The target was the bacterial small ribosomal subunit protein uS15.

Target sequence: MYNKEIKEEIIKEYQTKEGDTGSPEVQVALLTYRINYLTEHLKSHKNDHHSRRGLFKMIGKRRNLLNYLSNKDIERYRDLIKRLNIRR

Starting nanobody (VHH), numbered sequentially along its chain: EVQLVESGGGVVQPGGSLRLSCAASGFTSISSWDYWYRQAAGIERELIARINIVLNRDYVDSVKGRFTISRDNSENTMYLQMNSLRAEDTGLYYCAKGKGAYSDGDPDIWGQGTLVTVSS

Predicted complex (target, then binder):
Amino acid sequence: MYNKEIKEEIIKEYQTKEGDTGSPEVQVALLTYRINYLTEHLKSHKNDHHSRRGLFKMIGKRRNLLNYLSNKDIERYRDLIKRLNIRR
Amino acid sequence: EVQLVESGGGVVQPGGSLRLSCAASGFTSISSWDYWYRQAAGIERELIARINIVLNRDYVDSVKGRFTISRDNSENTMYLQMNSLRAEDTGLYYCAKGKGAYSDGDPDIWGQGTLVTVSS
């Protein structure tokens, strides 16, 4: 379940400096949690088209942020995908 | 001081199901990886499932499709749902937690284990 406490803990883990709530690392991490949570939800709620549309939107946003980070700073990108346990 | 306590082990017939729980006591960060390991007699402990804070999951091939790891960060508890159990799944099951976001080191904190026996 995505709530304030979980969001704050993910931000703490992925922040690039104290107070960082908006870096690509934080945004991708929060999106990844929501994507994974919603993906599991939709396995048992296949007719929830509203949530499915939201999932596709989040996947696209994460892809764009990852592409941005890989072009801006490849070492930060490599570290992030390793920490998130995702493939490019 | 953080301690992990497994529960839910027992004796079950082949094809049966069990749900293991791992409760953490003391203060823990939810940023680490959570792990389930198992150990059969005469064999080294092996990692069978892991999950991170963003809910990415990995499984060893022998349990894929049968076992599901999950975590409840609000209750400081992780779970292993084991379905379609086989005799080869018999062993002592340990939960573990690592420090940090990376999965390439050994876990720092271990439970004492809960015994799962799959026999007719």

All complexes described here were modelled, so the structures and binding outcomes are predictions rather than measurements.

A101K, in CDR3, was predicted to strengthen binding and became the running best. Like the alanine, the lysine packed against target Arg83, although it brought two positive charges together, and binder Asp104 lost its salt bridge to target Lys82. The longer side chain may have packed well enough to offset those costs.

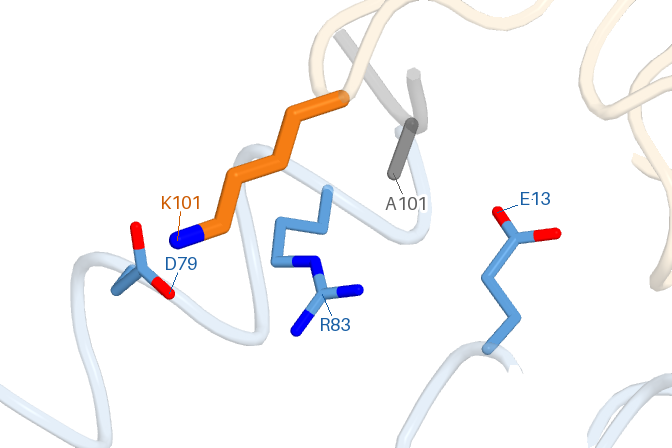
A101K beside target Glu13, Asp79 and Arg83, with the old side chain gray, the new one orange and target residues blue. Only one of the repeated predictions is pictured each time, with dashes for its possible hydrogen bonds; a bond that most other predictions lack is treated as absent in the text.

S32E/L55V was expected to be a much weaker binder and was dropped. In CDR1, Ser32 had hydrogen-bonded to target Glu13; glutamate put a like charge there, though it bonded to target Tyr14 and Arg83. In CDR2, the shorter Val55 no longer reached target Tyr37. Repulsion, lost packing or both could have been responsible.

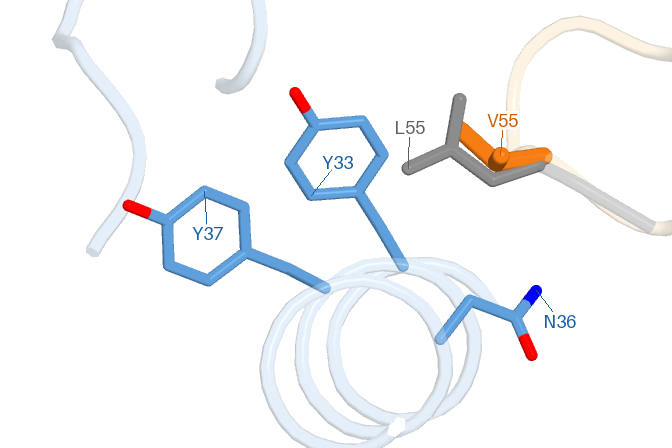
L55V with target Tyr33, Asn36 and Tyr37.

I30L improved predicted binding and was carried forward. Leucine kept this CDR1 position's contact with target Glu9 and gave up target Ile6, which binder Asn73 now touched. Binder Asn56 lost a hydrogen bond to the backbone of target Asn85. These exchanges did not clearly explain the gain.

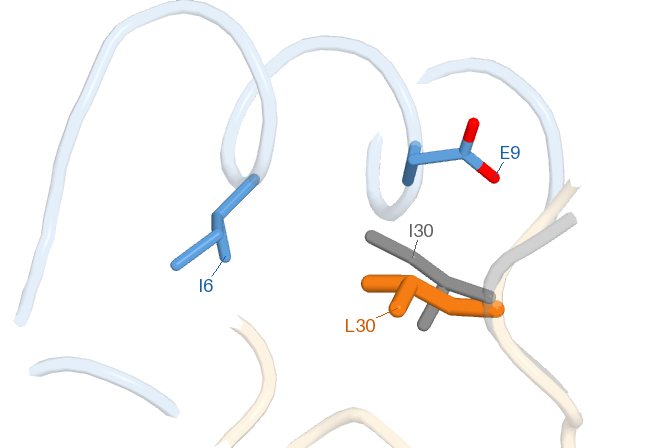
I30L with target Ile6 and Glu9.

S29F/N56S left predicted binding unchanged and was not kept. Binder Ser29 had only grazed target Glu9, and phenylalanine found no lasting partner. In CDR2, Ser56 retained the hydrogen bond to the backbone of target Leu84 but not the one to target Asn36.

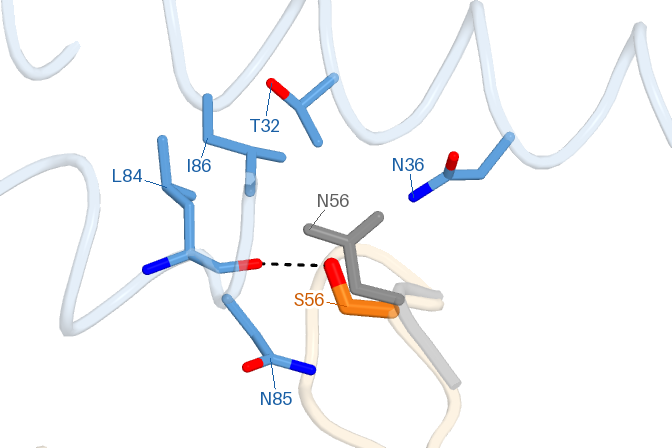
N56S among target Thr32, Asn36, Leu84, Asn85 and Ile86.

L30S/R50Q was predicted to be harmless but did not displace the running best. Binder Ser30 lost the contact with target Glu9, while Gln50, like the arginine, only brushed target Asn85. Elsewhere, a salt bridge from binder Asp104 to target Lys82 appeared as one from binder Arg57 to target Glu40 disappeared, so gains and losses may have balanced.

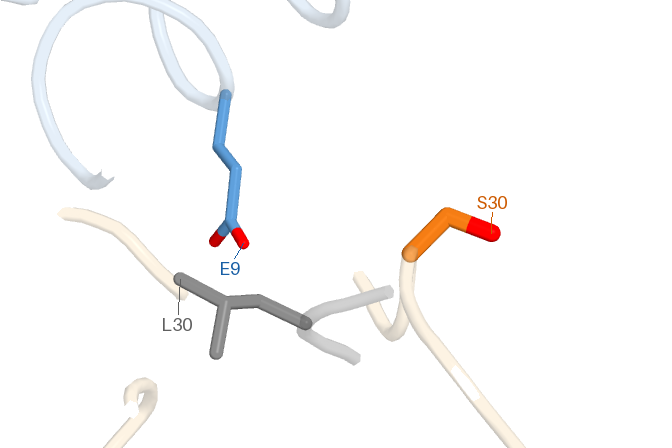
L30S with target Glu9.

S29G/K101W was predicted to bind more weakly and was set aside. Binder position 29 remained at the fringe of target Glu9. Trp101 lay against target Glu13 as well as Arg83, but binder Arg57 lost its hold on target Glu40. The bulky ring may have shifted the interface, or glycine may have loosened CDR1.

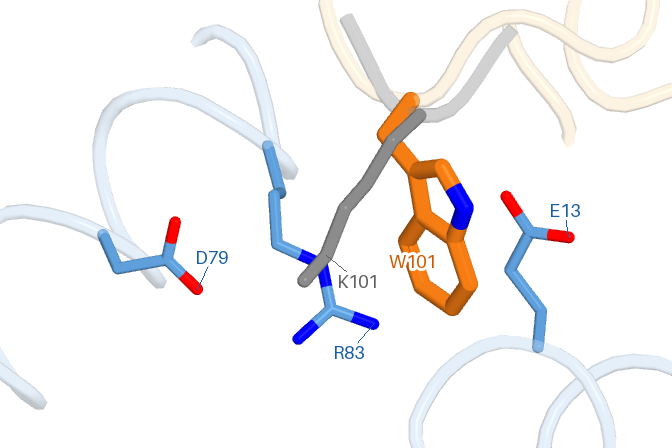
K101W with target Glu13, Asp79 and Arg83.

With L30I/K101S, predicted binding was reduced, and the running best stood. Binder Ser101 made new hydrogen bonds to target Glu13 and Arg83, while binder Ser32 lost its own to Glu13. Ile30 still touched target Glu9, but it reversed an earlier favorable substitution, so the serine could not be blamed alone.

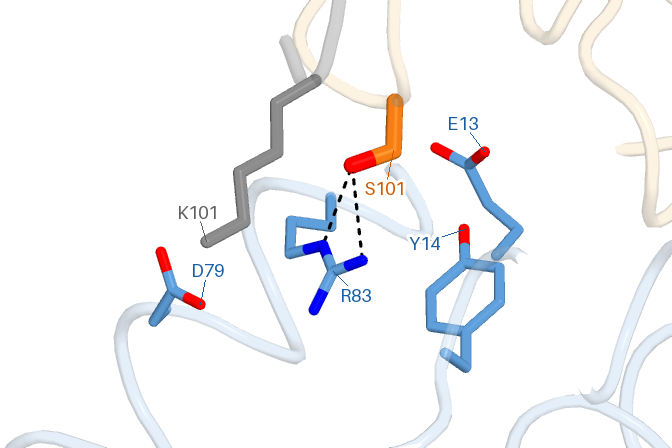
K101S with target Glu13, Tyr14, Asp79 and Arg83.

I53H/D104W was predicted to be harmful and was discarded. In CDR2, histidine traded isoleucine's packing against target Glu9 and Ile10 for packing and a hydrogen bond with target Tyr14, and neighboring Val54 lost touch with target Ala29. Binder Trp104 rested on target Lys82, which aspartate had scarcely reached. Disturbed nonpolar packing in CDR2 was one plausible cause.

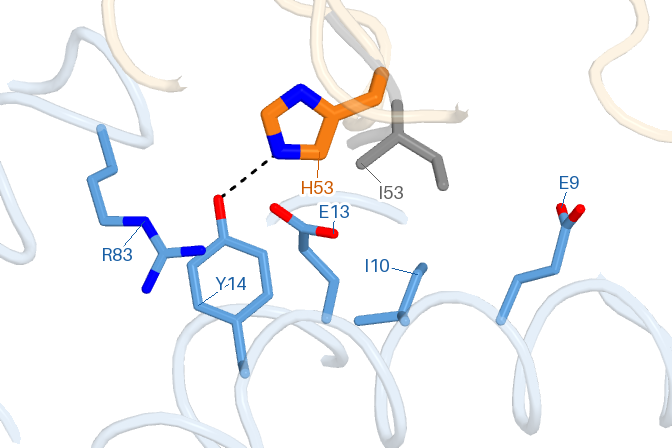
I53H with target Glu9, Ile10, Glu13, Tyr14 and Arg83.

Y102Q was predicted to weaken binding greatly and was rejected. The CDR3 tyrosine had hydrogen-bonded to target Asp79 and lain against Asp79, Lys82 and Arg83. Glutamine held none of these contacts, and binder Lys101 also stopped packing against Arg83. The ring probably gave the long target side chains a broad surface that a flexible amide could not supply.

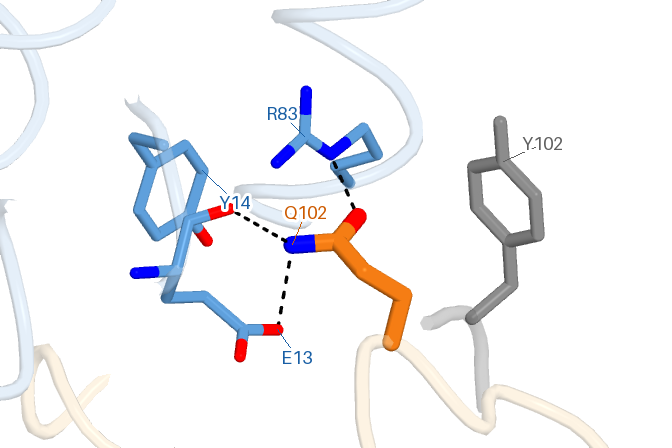
Y102Q, with the old binder laid onto the new pose, near target Glu13, Tyr14 and Arg83.

The S32N/Y102H mutant was expected to be a weaker binder and was not retained. Binder Asn32 touched target Glu13 without serine's hydrogen bond, and His102 made no stable contact with the target. A smaller aromatic ring thus appeared unable to stand in for tyrosine, though either substitution could have contributed.

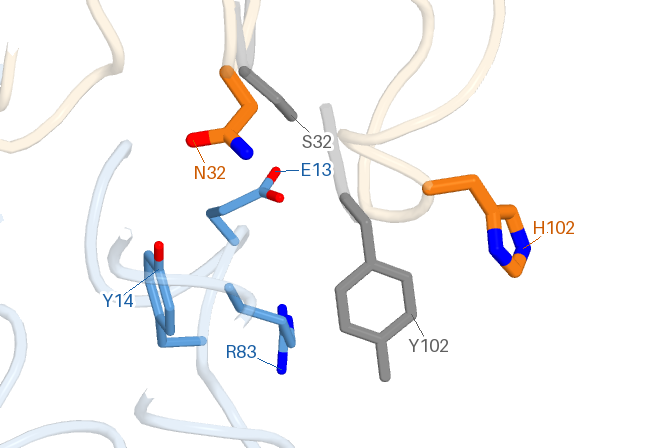
Y102H and S32N, with the old binder laid onto the new pose, near target Glu13, Tyr14 and Arg83.

For I53R/K101S, predicted binding was unchanged, as was the running best. Binder Arg53 kept the packing against target Glu9 and Ile10 and added salt bridges to Glu9 and Glu13, while Ser101 hydrogen-bonded to target Glu13 and Arg83. However, binder Leu30 and Arg57 parted from target Glu9 and Glu40, respectively. Those losses, and the cost of stripping water from charged groups, may have cancelled the new bonds.

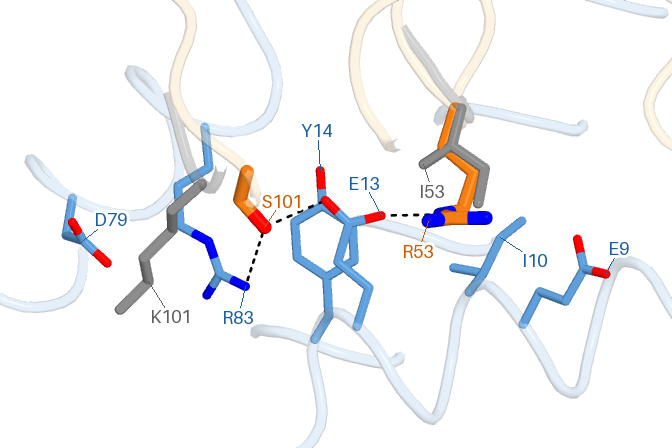
I53R and K101S with target Glu9, Ile10, Glu13, Tyr14, Asp79 and Arg83.

I53L/K101Y reduced predicted binding and was dropped. Binder Leu53 touched target Ile10 and Glu13 instead of Glu9 and Ile10, and Tyr101 leaned on target Glu13 and Arg83. Binder Ser32 lost its hydrogen bond to Glu13, and Tyr102 its packing against target Asp79. As with tryptophan, a large ring at 101 may have unsettled other contacts.

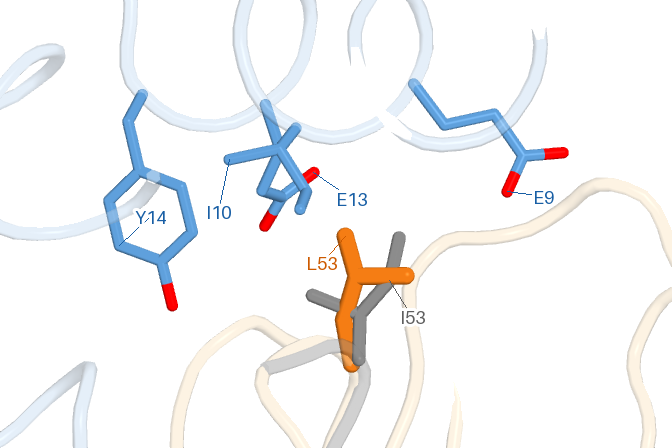
I53L with target Glu9, Ile10, Glu13 and Tyr14.

K101D was predicted to bind far more weakly, so lysine stayed. Aspartate lost the contact with target Arg83, and adjacent binder Tyr102 came away from target Asp79 and Arg83. An acid might seem a natural partner for arginine, but target Glu13 and Asp79 were also nearby and may have repelled it.

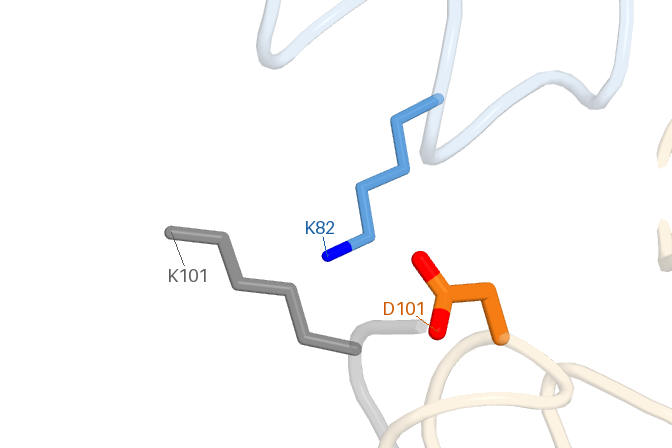
K101D, with the old binder laid onto the new pose, near target Lys82.

N56S/S103P was predicted to bind more tightly and became the running best. Binder Ser56 preserved the hydrogen bonds to target Asn36 and the Leu84 backbone. Pro103 lightly touched target Lys82 and Asn85, where serine had no regular partner. Since N56S had brought no gain alongside S29F, proline may have helped by stiffening CDR3 next to Tyr102, but it was never tested alone.

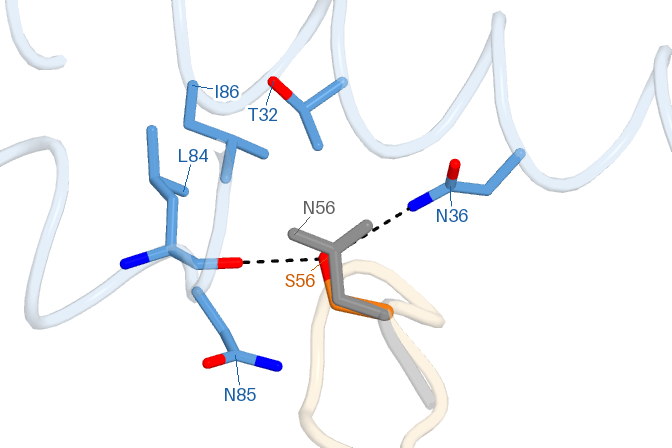
N56S beside target Thr32, Asn36, Leu84, Asn85 and Ile86.

W33Q/I53L was predicted to be helpful, and both substitutions were carried forward. Binder Gln33 gave up tryptophan's contact with target Asn85, against which binder Ser56 and Pro103 now packed. Leu53 again exchanged target Glu9 for Glu13 while keeping Ile10, and binder Leu55 regained packing with target Asn36. Removing the large ring may have let the loops settle closer, though the two effects could not be separated.

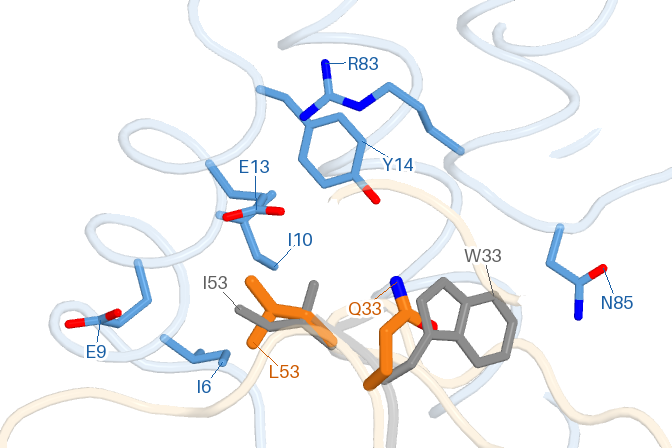
I53L and W33Q with target Ile6, Glu9, Ile10, Glu13, Tyr14, Arg83 and Asn85.

L30N/V54W sharply reduced predicted binding and was discarded. The mutant could not be placed reliably on the target, so its contacts were unknown. Binder Leu30 had touched only target Glu9, whereas Val54 had nestled among target Ile10, Tyr14, Ala29, Thr32, Tyr33 and Leu84. A polar residue had been tolerated at 30, so the likelier cause was that tryptophan overfilled this pocket.

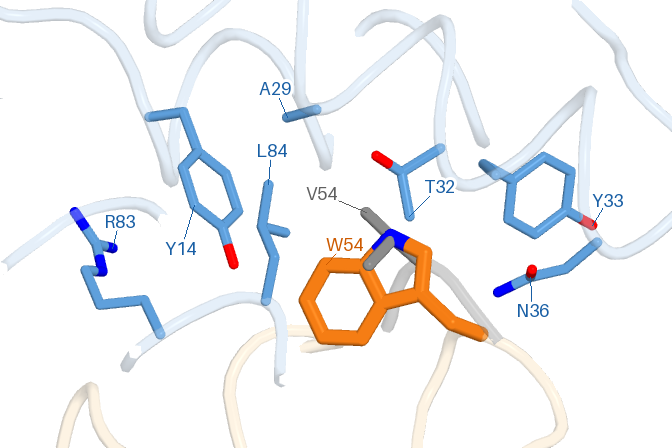
V54W with target Tyr14, Ala29, Thr32, Tyr33, Asn36, Arg83 and Leu84.

R50S/K101Q made no appreciable difference to predicted binding and was not adopted. Binder Ser50 lost only a marginal contact with target Asn85. Gln101 packed against target Arg83 as lysine had, and hydrogen-bonded to it and to the backbone of target Glu13. This suggested that position 101 did not require a positive charge.

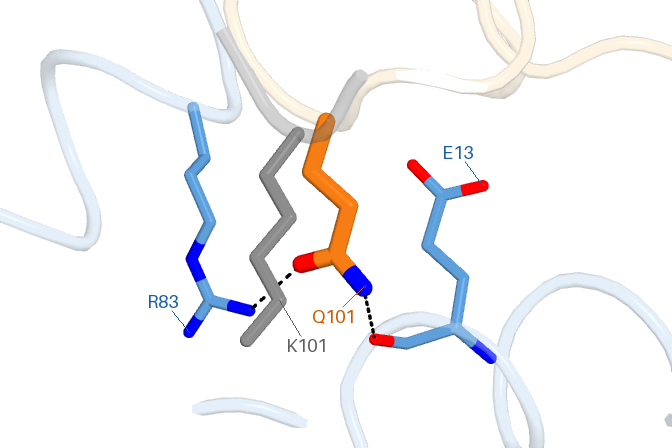
K101Q with target Glu13 and Arg83.

D106E was predicted to be harmless, and the running best stayed as it was. Neither acid made lasting contact with the target from this CDR3 position, consistent with a conservative change outside the interface.

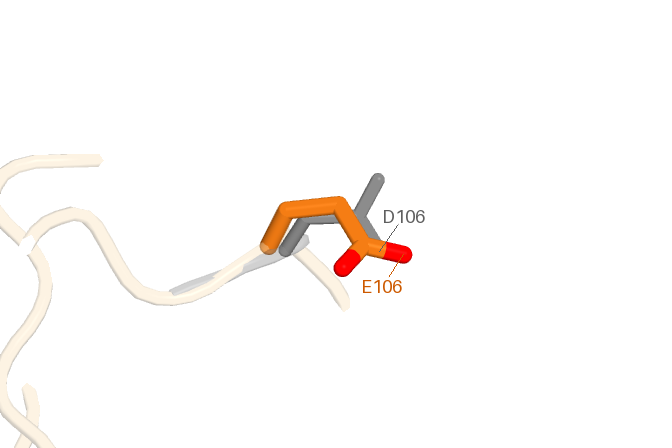
D106E, with no target residue close enough to be drawn.

S29N/V54I was predicted to weaken binding and was not kept. Binder Asn29, like serine, only skimmed target Glu9. Ile54 stayed in the pocket and kept its backbone hydrogen bond to target Asn36, but lost contact with target Tyr14. Even one extra carbon may have spoiled the fit, although an effect of S29N was not excluded.

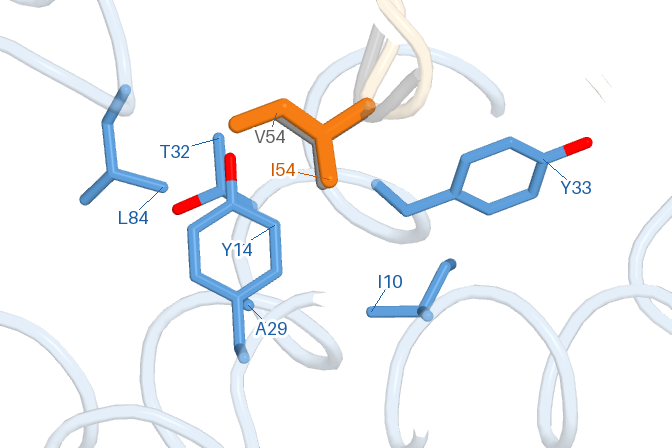
V54I among target Ile10, Tyr14, Ala29, Thr32, Tyr33 and Leu84.

The best design overall carried I30L/W33Q/I53L/N56S/A101K/S103P and was expected to be a much stronger binder than the starting nanobody, with a confidently modelled interface.

Final sequence: EVQLVESGGGVVQPGGSLRLSCAASGFTSLSSQDYWYRQAAGIERELIARINLVLSRDYVDSVKGRFTISRDNSENTMYLQMNSLRAEDTGLYYCAKGKGKYPDGDPDIWGQGTLVTVSS

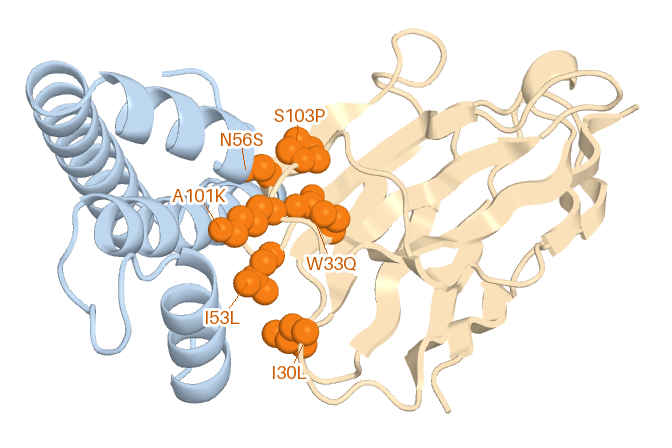
The whole final complex, with the target pale blue, the binder pale orange and the side chains that differ from the start as orange spheres.

The predictions favored a binder with two anchors on this mostly helical site. One was CDR2, where a small, nonpolar Val54 filled the pocket lined by target Ile10, Tyr14, Ala29, Thr32, Tyr33 and Leu84. Leucines at binder positions 53 and 55 extended that packing over target Ile10 and Glu13 on one side and Tyr33 and Tyr37 on the other, and a small polar residue at 56 bonded to target Asn36 and the Leu84 backbone. The other anchor was Tyr102 in CDR3, against target Asp79, Lys82 and Arg83. It fared best after a long, flexible lysine or glutamine at 101, and probably with proline at 103. In CDR1, the models preferred leucine to isoleucine at 30, retained Ser32 for its hydrogen bond to target Glu13, and did not need tryptophan at 33.

The clearest predicted liabilities were aspartate at binder position 101 and loss of Tyr102. Double mutants also argued, less directly, against enlarging Val54, shortening Leu55, placing an acid at 32, or putting rings at 53 or 101. Extra salt bridges and hydrogen bonds did not reliably improve predicted binding, which appeared to depend more on keeping both anchors seated.